The surface this nanobody covers, on a lipocalin family protein from Porphyromonas, is a stretch of beta strands and the loops beside them, where exposed tryptophans and aliphatic side chains lie among glutamates and lysines.

The target sequence is: MVGQWIQTWSTNDYEIGKDEWKPTPEKAKYSYIFRADGNWKVTVEVEGIGSSRSSGTYQFDGKKLTIVNGGTVGIKGTFEVEPLWDNDNELLEIKLKGIDSKIGYIFLKL

The starting nanobody, a VHH of 124 residues, is: DVQLVESGGGLVQPGGSLRLSCAASGFTSSIIYHSWFRQAPGKEREFIGAINVINGNLYYAVSEKGRFTISRDNSKNTLYLQMNSLRPEDTAVYYCAALLLIRDGGIIEWNYYWGQGTLVTVSS

Predicted starting complex, target first:
């Protein structure tokens, strides 16, 4: 998880047989930084308006990502992590599937 | 910048097939995702599917799974959409889109670029 990621797709209706992905709105750019010390942050930049930030802590065991979000924007809760693209044990593209929610995301590592 | 030009739209009967093309030109080496969307009259733009240009991974919307196939000819920077078993509800303007990732002096920028669209009409 350590590194910089962008959010490329999301869904609010992630269920079995309903992988209905929507692009992140074109004028809103979500970028995440996950640090080795267990801290993370998100910056959301909205063209023509400005930016918002949230931060918190995370835990990742290779399969499950748990996010504590101290702010109002970005992901929160617990996700199953499905690798979509990896290289030499480095995750490059992942699907985040909400464990207790129908929310999903696709993240691309920069 | 990148320019995206869709082609292959037209009138087709229900149950028919149609293949759309999207040729990319300009800063094509910066394309990460090459995608298809559509917009039916009075509806919001709907995601159909995308390919990650670097690794070839495919992403489809559930509603079109099994009838639509995305492929890309990387040597021509051209994305294709094969549509089979077409229905009247598939009538829409079909848009090509690309997500570009640009690195400039340690600054990373990403933007979506859109084509002008090609009309597909499914009617008897």
């Amino acid at each position: 998880m350590v590194g910089q990621w962008i959010q490329t797709w999301s869904t609010n209706d992630y269920e079995i047989g309903k992988d209905e992905w929507k692009p992140t709105p074109e004028k809103a750019k979500y970028s995440y930084i996950f640090r080795a010390d267990g801290n993370w942050k998100v910056t959301v930049e909205v063209e023509g308006i400005g930016s918002s930030r949230s931060s918190g802590t995370y835990q990742f065991d290779g399969k499950k990502l748990t996010i504590v979000n101290g702010g109002t924007v970005g992901i929160k809760g617990t996700f199953e992590v499905e690798p979509l693209w990896d290289n030499d044990n480095e995750l490059l593209e992942i699907k985040l599937k909400g464990i207790d929610s129908k929310i999903g995301y696709i993240f691309l590592k920069l | 910048d990148v320019q995206l030009v869709e082609s292959g739209g037209g009138l087709v009967q229900p149950g028919g097939s149609l293949r759309l093309s999207c040729a990319a030109s300009g800063f094509t080496s910066s394309i990460i995702y090459h995608s298809w969307f559509r917009q039916a009259p009075g509806k919001e733009r709907e995601f159909i599917g995308a390919i990650n240009v670097i690794n070839g991974n495919l992403y489809y919307a559930v509603s079109e799974k099994g009838r639509f196939t995305i492929s890309r000819d990387n040597s021509k920077n051209t994305l294709y959409l094969q549509m089979n078993s077409l229905r009247p509800e598939d009538t829409a303007v079909y848009y090509c889109a690309a997500l570009l990732l640009i690195r400039d002096g340690g600054i990373i920028e990403w933007n979506y670029y859109w084509g002008q669209g090609t009309l597909v009409t499914v009617s008897s």

Every structure here, and every gain, loss or tie, is a computed estimate rather than a measurement. Numbering runs sequentially along each chain and follows no antibody scheme. All changes are in the binder, and each mutant is built on and compared with the working design, the best so far, which at first is the starting sequence.

The N52M, E109Q mutant looks, in prediction, like neither a better nor a worse binder than the working design, and is set aside. In CDR2, N52 hydrogen bonds to target E93, whereas methionine lies against target W85, so a hydrophobic contact may be making up for a polar one. Position 109 in CDR3 has no lasting contact as either glutamate or glutamine.

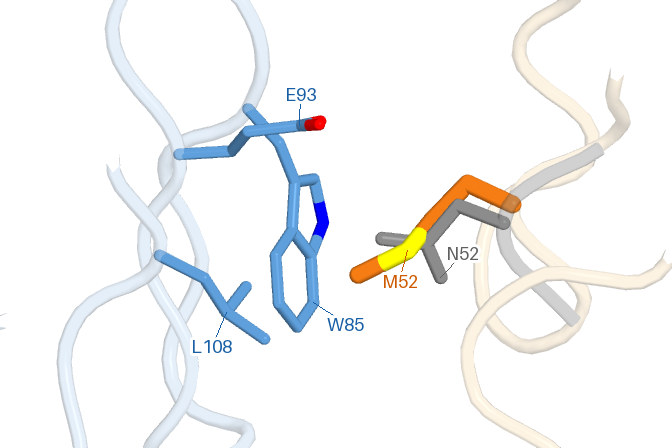
N52M is shown with target W85, E93 and L108, the old side chain in gray, the new in orange and the target residues in blue. Each close-up shows one of several predicted models, with close polar atoms joined by dashes; some don't hold up in repeat predictions, and the text doesn't count them.

With the working design as the baseline, R103L with W110D lowers predicted affinity. Both sit in CDR3, where R103 only grazes target L110, but W110 covers target I6, K29 and S31 and makes a backbone hydrogen bond with K29. The mutant cannot be placed reliably on the target. I suspect the loss of the broad indole ring, though the changes are not separated.

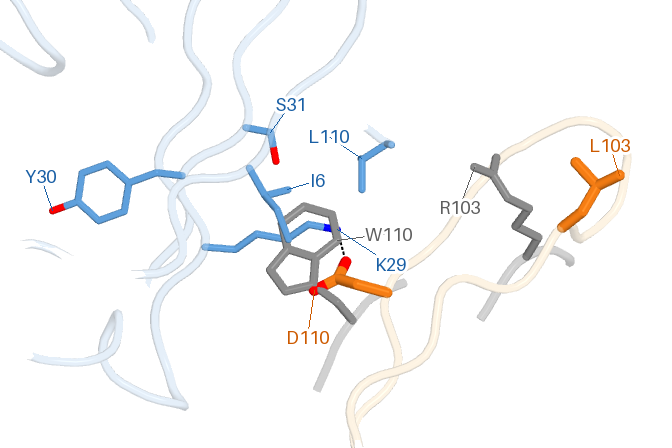
W110D and R103L are shown with target I6, K29, S31 and L110.

For I54L with L101D, we'd expect weaker binding than the working design's. I54 in CDR2 rests on target W85, and L101 in CDR3 on target L110. There is no trustworthy model of the new contacts, but a carboxylate facing a leucine seems a likelier problem than one aliphatic side chain replacing another.

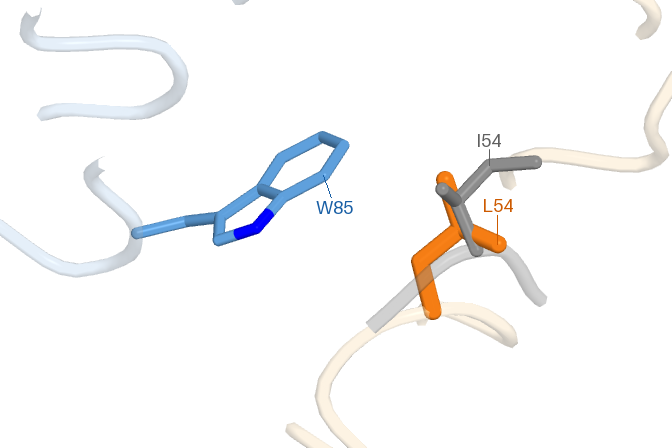
I54L is shown beside target W85.

The N52Y, N57F mutant is predicted to be a worse binder than the working design. These CDR2 asparagines hydrogen bond to target E93 and the backbone of target L84, respectively. With aromatic rings in place of both small amides, no clear binding arrangement emerges, and this pair alone cannot tell us which is responsible.

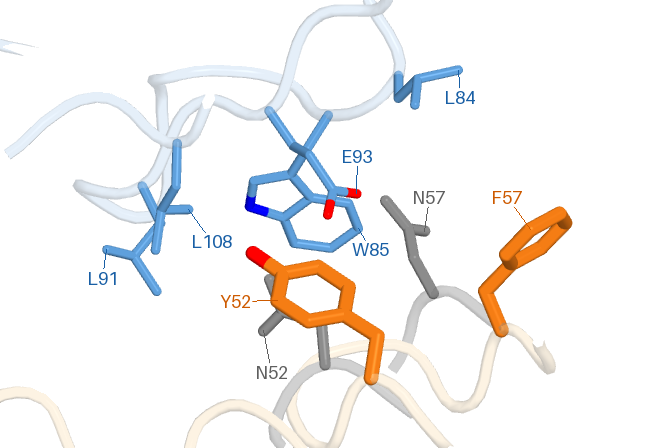
N52Y and N57F are shown with target L84, W85 and E93.

E109D keeps computed affinity at baseline and is not retained. The shorter acid just brushes target K29, where glutamate had no steady partner, and binder I32 comes to rest on target L108. Neither contact appears to add much.

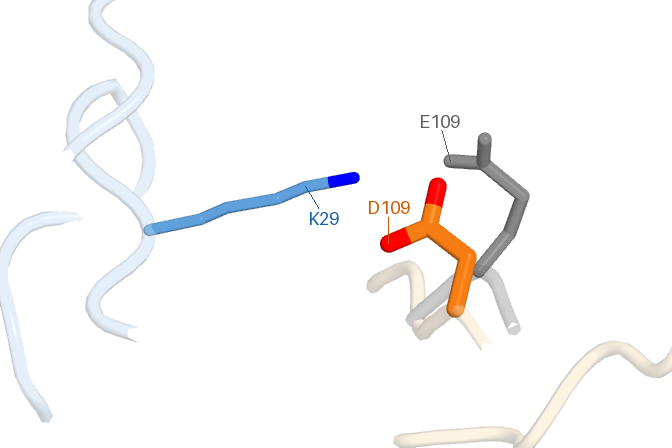
E109D is shown beside target K29.

For N57F alone, we'd expect binding on par with the working design's, so asparagine stays. The ring gives up the hydrogen bond to the target L84 backbone and lies against L84 and W85, while binder F47 loses touch with target W21. This seems an even trade, and it turns suspicion in the earlier pair toward N52Y.

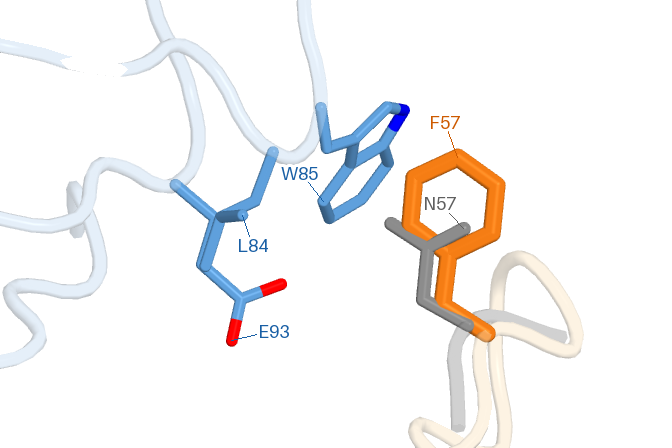
N57F is shown with target L84, W85 and E93.

The Y33I, Y112S mutant looks, as modelled, like a poorer binder than the working design. Y33 in CDR1 sits against target T8, W9 and E93 and hydrogen bonds to that glutamate, while Y112 in CDR3 leans on target E26. Removing both rings plausibly costs too much contact surface, although the mutant's position is too uncertain to inspect.

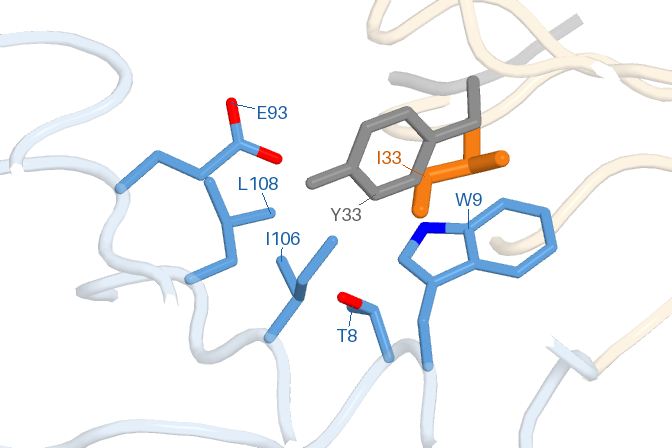
Y33I is shown with target T8, W9 and E93.

Against the same baseline, Y33R with E109L lowers predicted affinity. Arginine could in principle pair with target E93, but it is a flexible substitute for a ring seated against target T8 and W9, and no dependable complex results. Since binder E109 has no steady contact to lose, Y33R is the more likely cause.

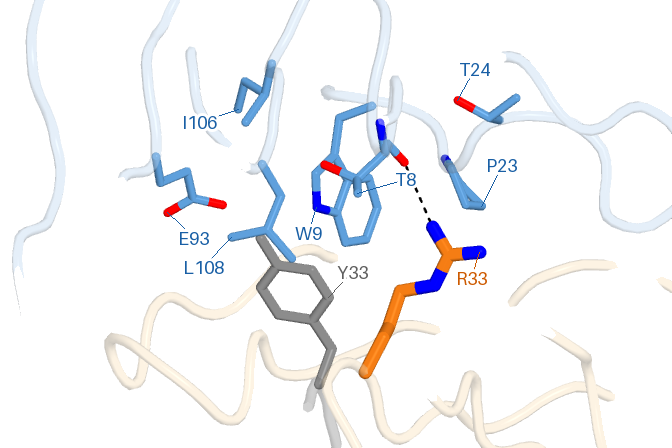
Y33R is shown with target T8, W9, E93 and their neighbours.

For N52Y by itself, we'd expect binding to be weaker than the working design's. The amide that bonded to target E93 is gone, and the binder has no well-defined placement. Methionine also gave up that bond without an overall penalty, so I infer that the trouble is fitting a bulky, rigid ring here.

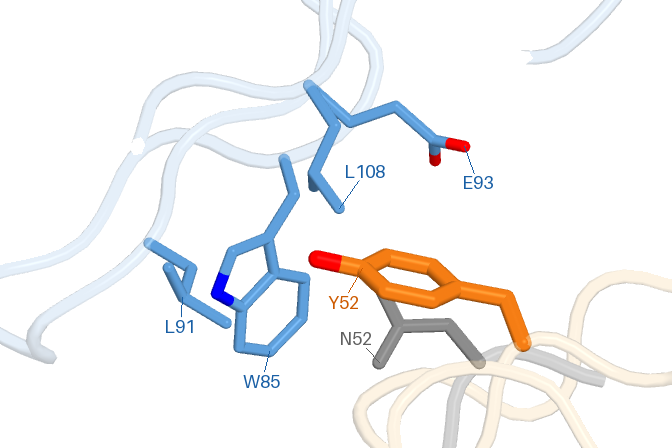
N52Y is shown with target W85, L91, E93 and L108.

The N111D mutant is predicted to bind neither better nor worse than the working design, and is left behind. In CDR3, a hydrogen bond to target K29 becomes a salt bridge. Binder I32 and Y59 also meet target L108 and W9, respectively, and binder N55 bonds to target E93. The added contacts do not explain a tie, though the cost of stripping water from charged groups often offsets a salt bridge.

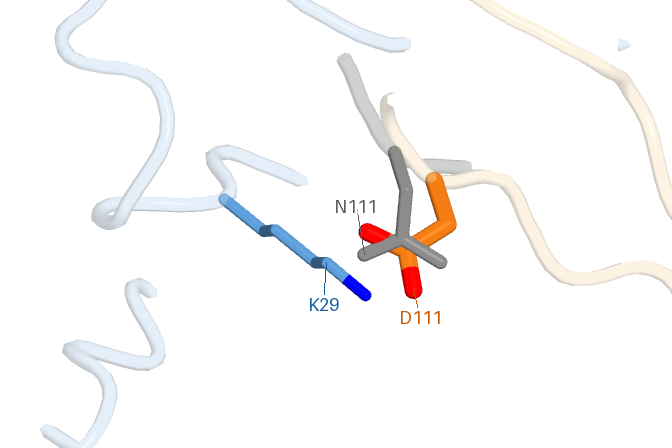
N111D is shown beside target K29.

Relative to the working design, Y33W with Y59D reduces computed affinity. Both tyrosines hydrogen bond to target E93, and Y59 in CDR2 also covers target L84 and I106. The new contacts cannot be read with confidence. Tryptophan may crowd position 33, or aspartate may be repelled by the target glutamate while leaving the hydrophobic residues uncovered.

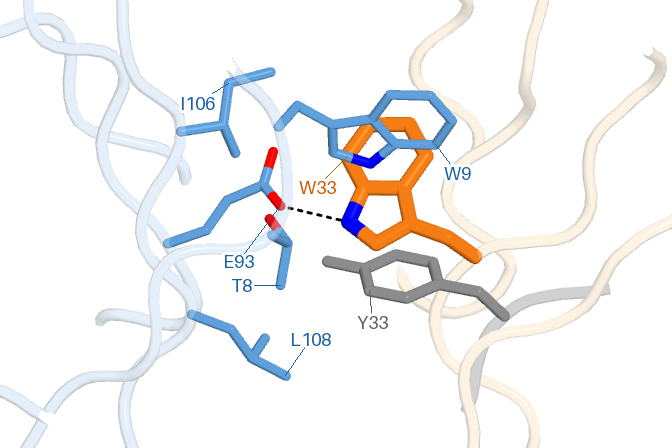
Y33W is shown with target T8, W9 and E93.

For I54K with Y112W, we'd expect far stronger binding, and this mutant becomes the working design. Lysine keeps the contact that isoleucine had with target W85, presumably through its aliphatic stem. W112 still lies on target E26, but its larger ring also reaches target W9. Elsewhere, binder I32 meets target L108, and binder Y59 settles against target W9 and W21. Fuller aromatic packing around W9 is an attractive explanation, but the gain belongs to the two changes together.

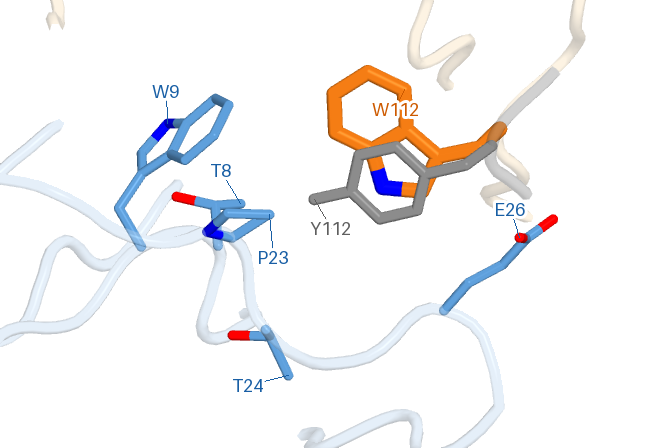
Y112W is shown with target W9, P23 and E26.

The L99F mutant looks, in prediction, like a better binder than this new working design, and the change is carried forward. Leucine at this CDR3 position scarcely reaches target I6 and T8, whereas phenylalanine sits firmly on both. The ring probably fills a gap over the strand, which seems to outweigh the contacts lost between binder Y59 and target W9 and between binder W114 and target E26.

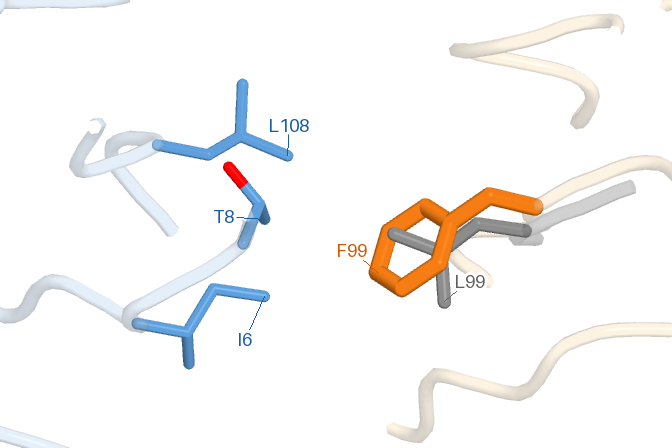
L99F is shown with target I6, T8 and L108.

With F99 now in the baseline, Y33H with N57Q lowers predicted affinity. In the working design, Y33 both packs against and hydrogen bonds to target T8, W9 and E93. Histidine keeps the bonds to W9 and E93 but packs only against W9. Glutamine at 57 loses the bond to the target L84 backbone and merely skims target L84 and K95. Binder K54 and N55 also leave target W85, with K54 turning to target N87 and L92, and binder F47 parts from target W21. Thinner packing at 33 is my guess, but either change could contribute.

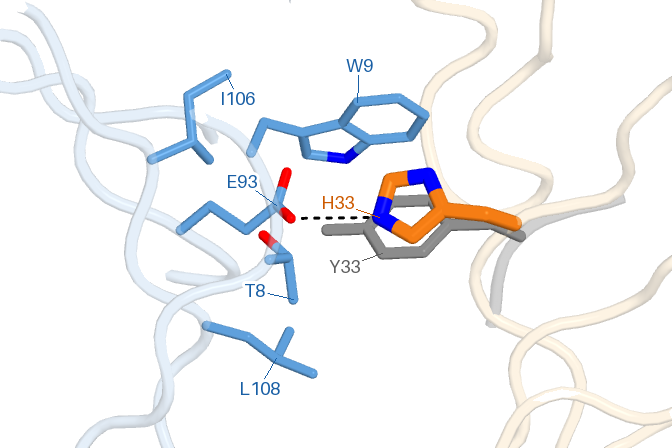
Y33H is shown with target T8, W9 and E93.

For W110Y with W112Y, we'd expect weaker binding than the working design's. Y110 holds on to target I6 and K29 but loses target S31, L110 and the backbone bond with K29. Back at tyrosine, position 112 keeps target E26 and loses target W9 and P23. CDR2 again shifts from target W85 toward N87 and L92, and binder N57 loses its hydrogen bond. Each smaller ring covers less of the target, so either could account for the decline.

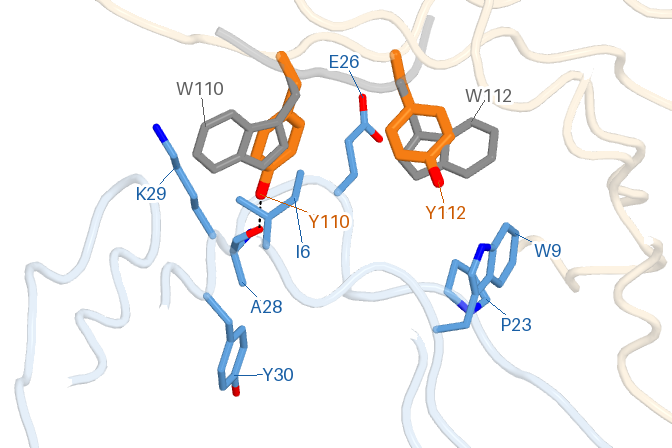
W110Y and W112Y are shown with target I6, W9, P23, E26 and K29.

The I32A, A50Y mutant is modelled as a worse binder than the working design. Alanine at 32 in CDR1 hardly reaches target L108, which isoleucine covered. Tyrosine at 50 in CDR2 keeps alanine's contact with target W9 and adds a hydrogen bond to target E93, but binder Y59 loses its own bond to E93 and binder Y33 its bond to W9. The new ring may be displacing well-placed neighbours, and gains elsewhere, including a salt bridge from binder E44 to target K22, apparently fail to compensate.

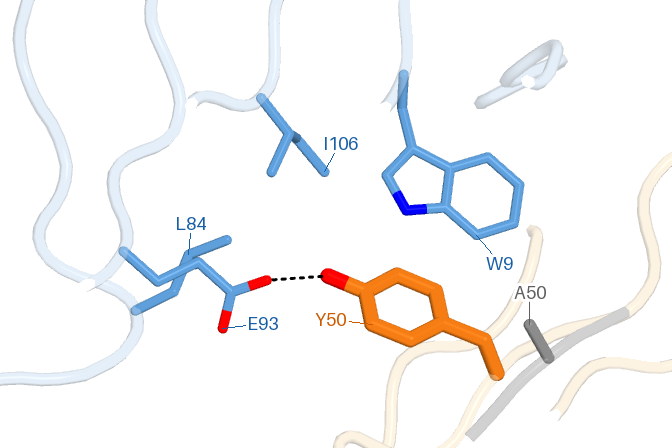
A50Y is shown with target W9, L84, E93 and I106.

Against the working design, Y33I alone sharply lowers predicted affinity. Isoleucine still touches target W9, but the packing against target T8 and E93 goes, along with all the hydrogen bonds from this position. Here the change is isolated, and it suggests that hydrophobicity is not enough: the site seems to need tyrosine's reach, flat ring and hydroxyl.

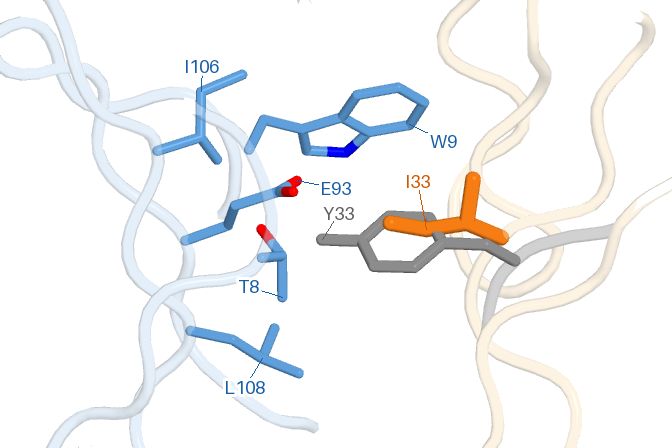
Y33I is shown with target T8, W9, E93, I106 and L108.

For W110Y with N111Y, we'd expect stronger binding than the working design's, and both changes are kept. This time Y110 lies against target I6, K29 and L110 and hydrogen bonds to target S31, though the backbone bond with K29 is lost. Y111 gives up asparagine's bond to K29 and finds no steady partner. Binder Y59 regains target W9 and binder W114 its packing against target E26, while binder N57 loses its backbone partner. The contacts explain the gain only in part, and Y111 may act through the shape of the loop. Since Y110 is acceptable here, the earlier loss with W110Y and W112Y may owe more to position 112, although the neighbouring residue differs too.

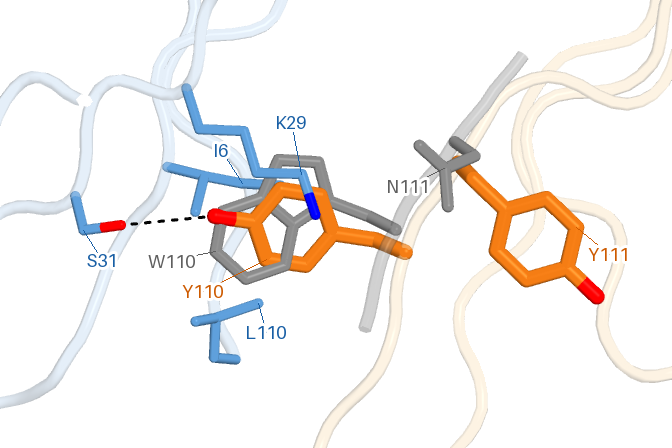
W110Y and N111Y are shown with target I6, K29, S31 and L110.

The best design of the series therefore carries I54K, L99F, W110Y, N111Y and Y112W. It is predicted to bind far better than the start, and its interface is modelled with confidence.

Its sequence is: DVQLVESGGGLVQPGGSLRLSCAASGFTSSIIYHSWFRQAPGKEREFIGAINVKNGNLYYAVSEKGRFTISRDNSKNTLYLQMNSLRPEDTAVYYCAAFLLIRDGGIIEYYWYWGQGTLVTVSS

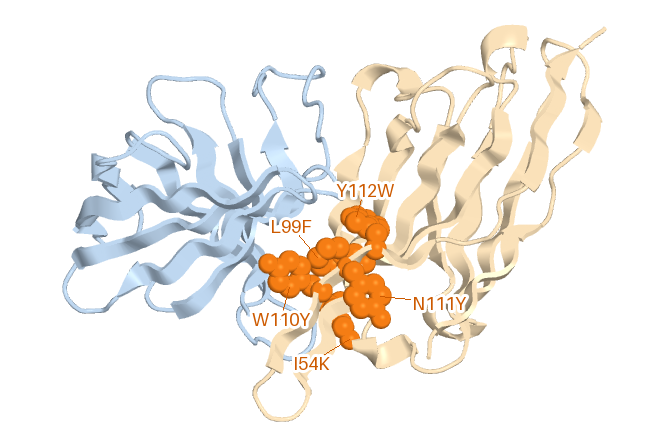
The final complex is shown with the target in pale blue, the binder in pale orange and the side chains that differ from the start as orange spheres.

What the predictions favor on this target is aromatic packing around its W9, with neutral hydrogen bond donors for its E93. Binder Y33 does both, and every mutant that replaces it fares worse. Binder F47, A50, Y59 and W112 complete the surroundings of W9, while N52 and Y59 also bond to E93. In CDR3, the predictions prefer phenylalanine to leucine at 99, over target I6 and T8. They also support an aromatic ring at 110 against target I6 and K29, and tryptophan at 112 in company with lysine at 54. Hydrophobic side chains at binder 32, 101 and 108 cover the target's exposed leucines.

The clearest things to avoid are isoleucine at 33 and tyrosine at 52. On the weaker evidence of paired changes, the predictions also disfavor bulk at 50 and aspartate in place of the packing residues at 59, 101 and 110. Binder positions 57 and 109 tolerate some variation without benefit, and a salt bridge from 111 to target K29 brings no predicted gain in affinity.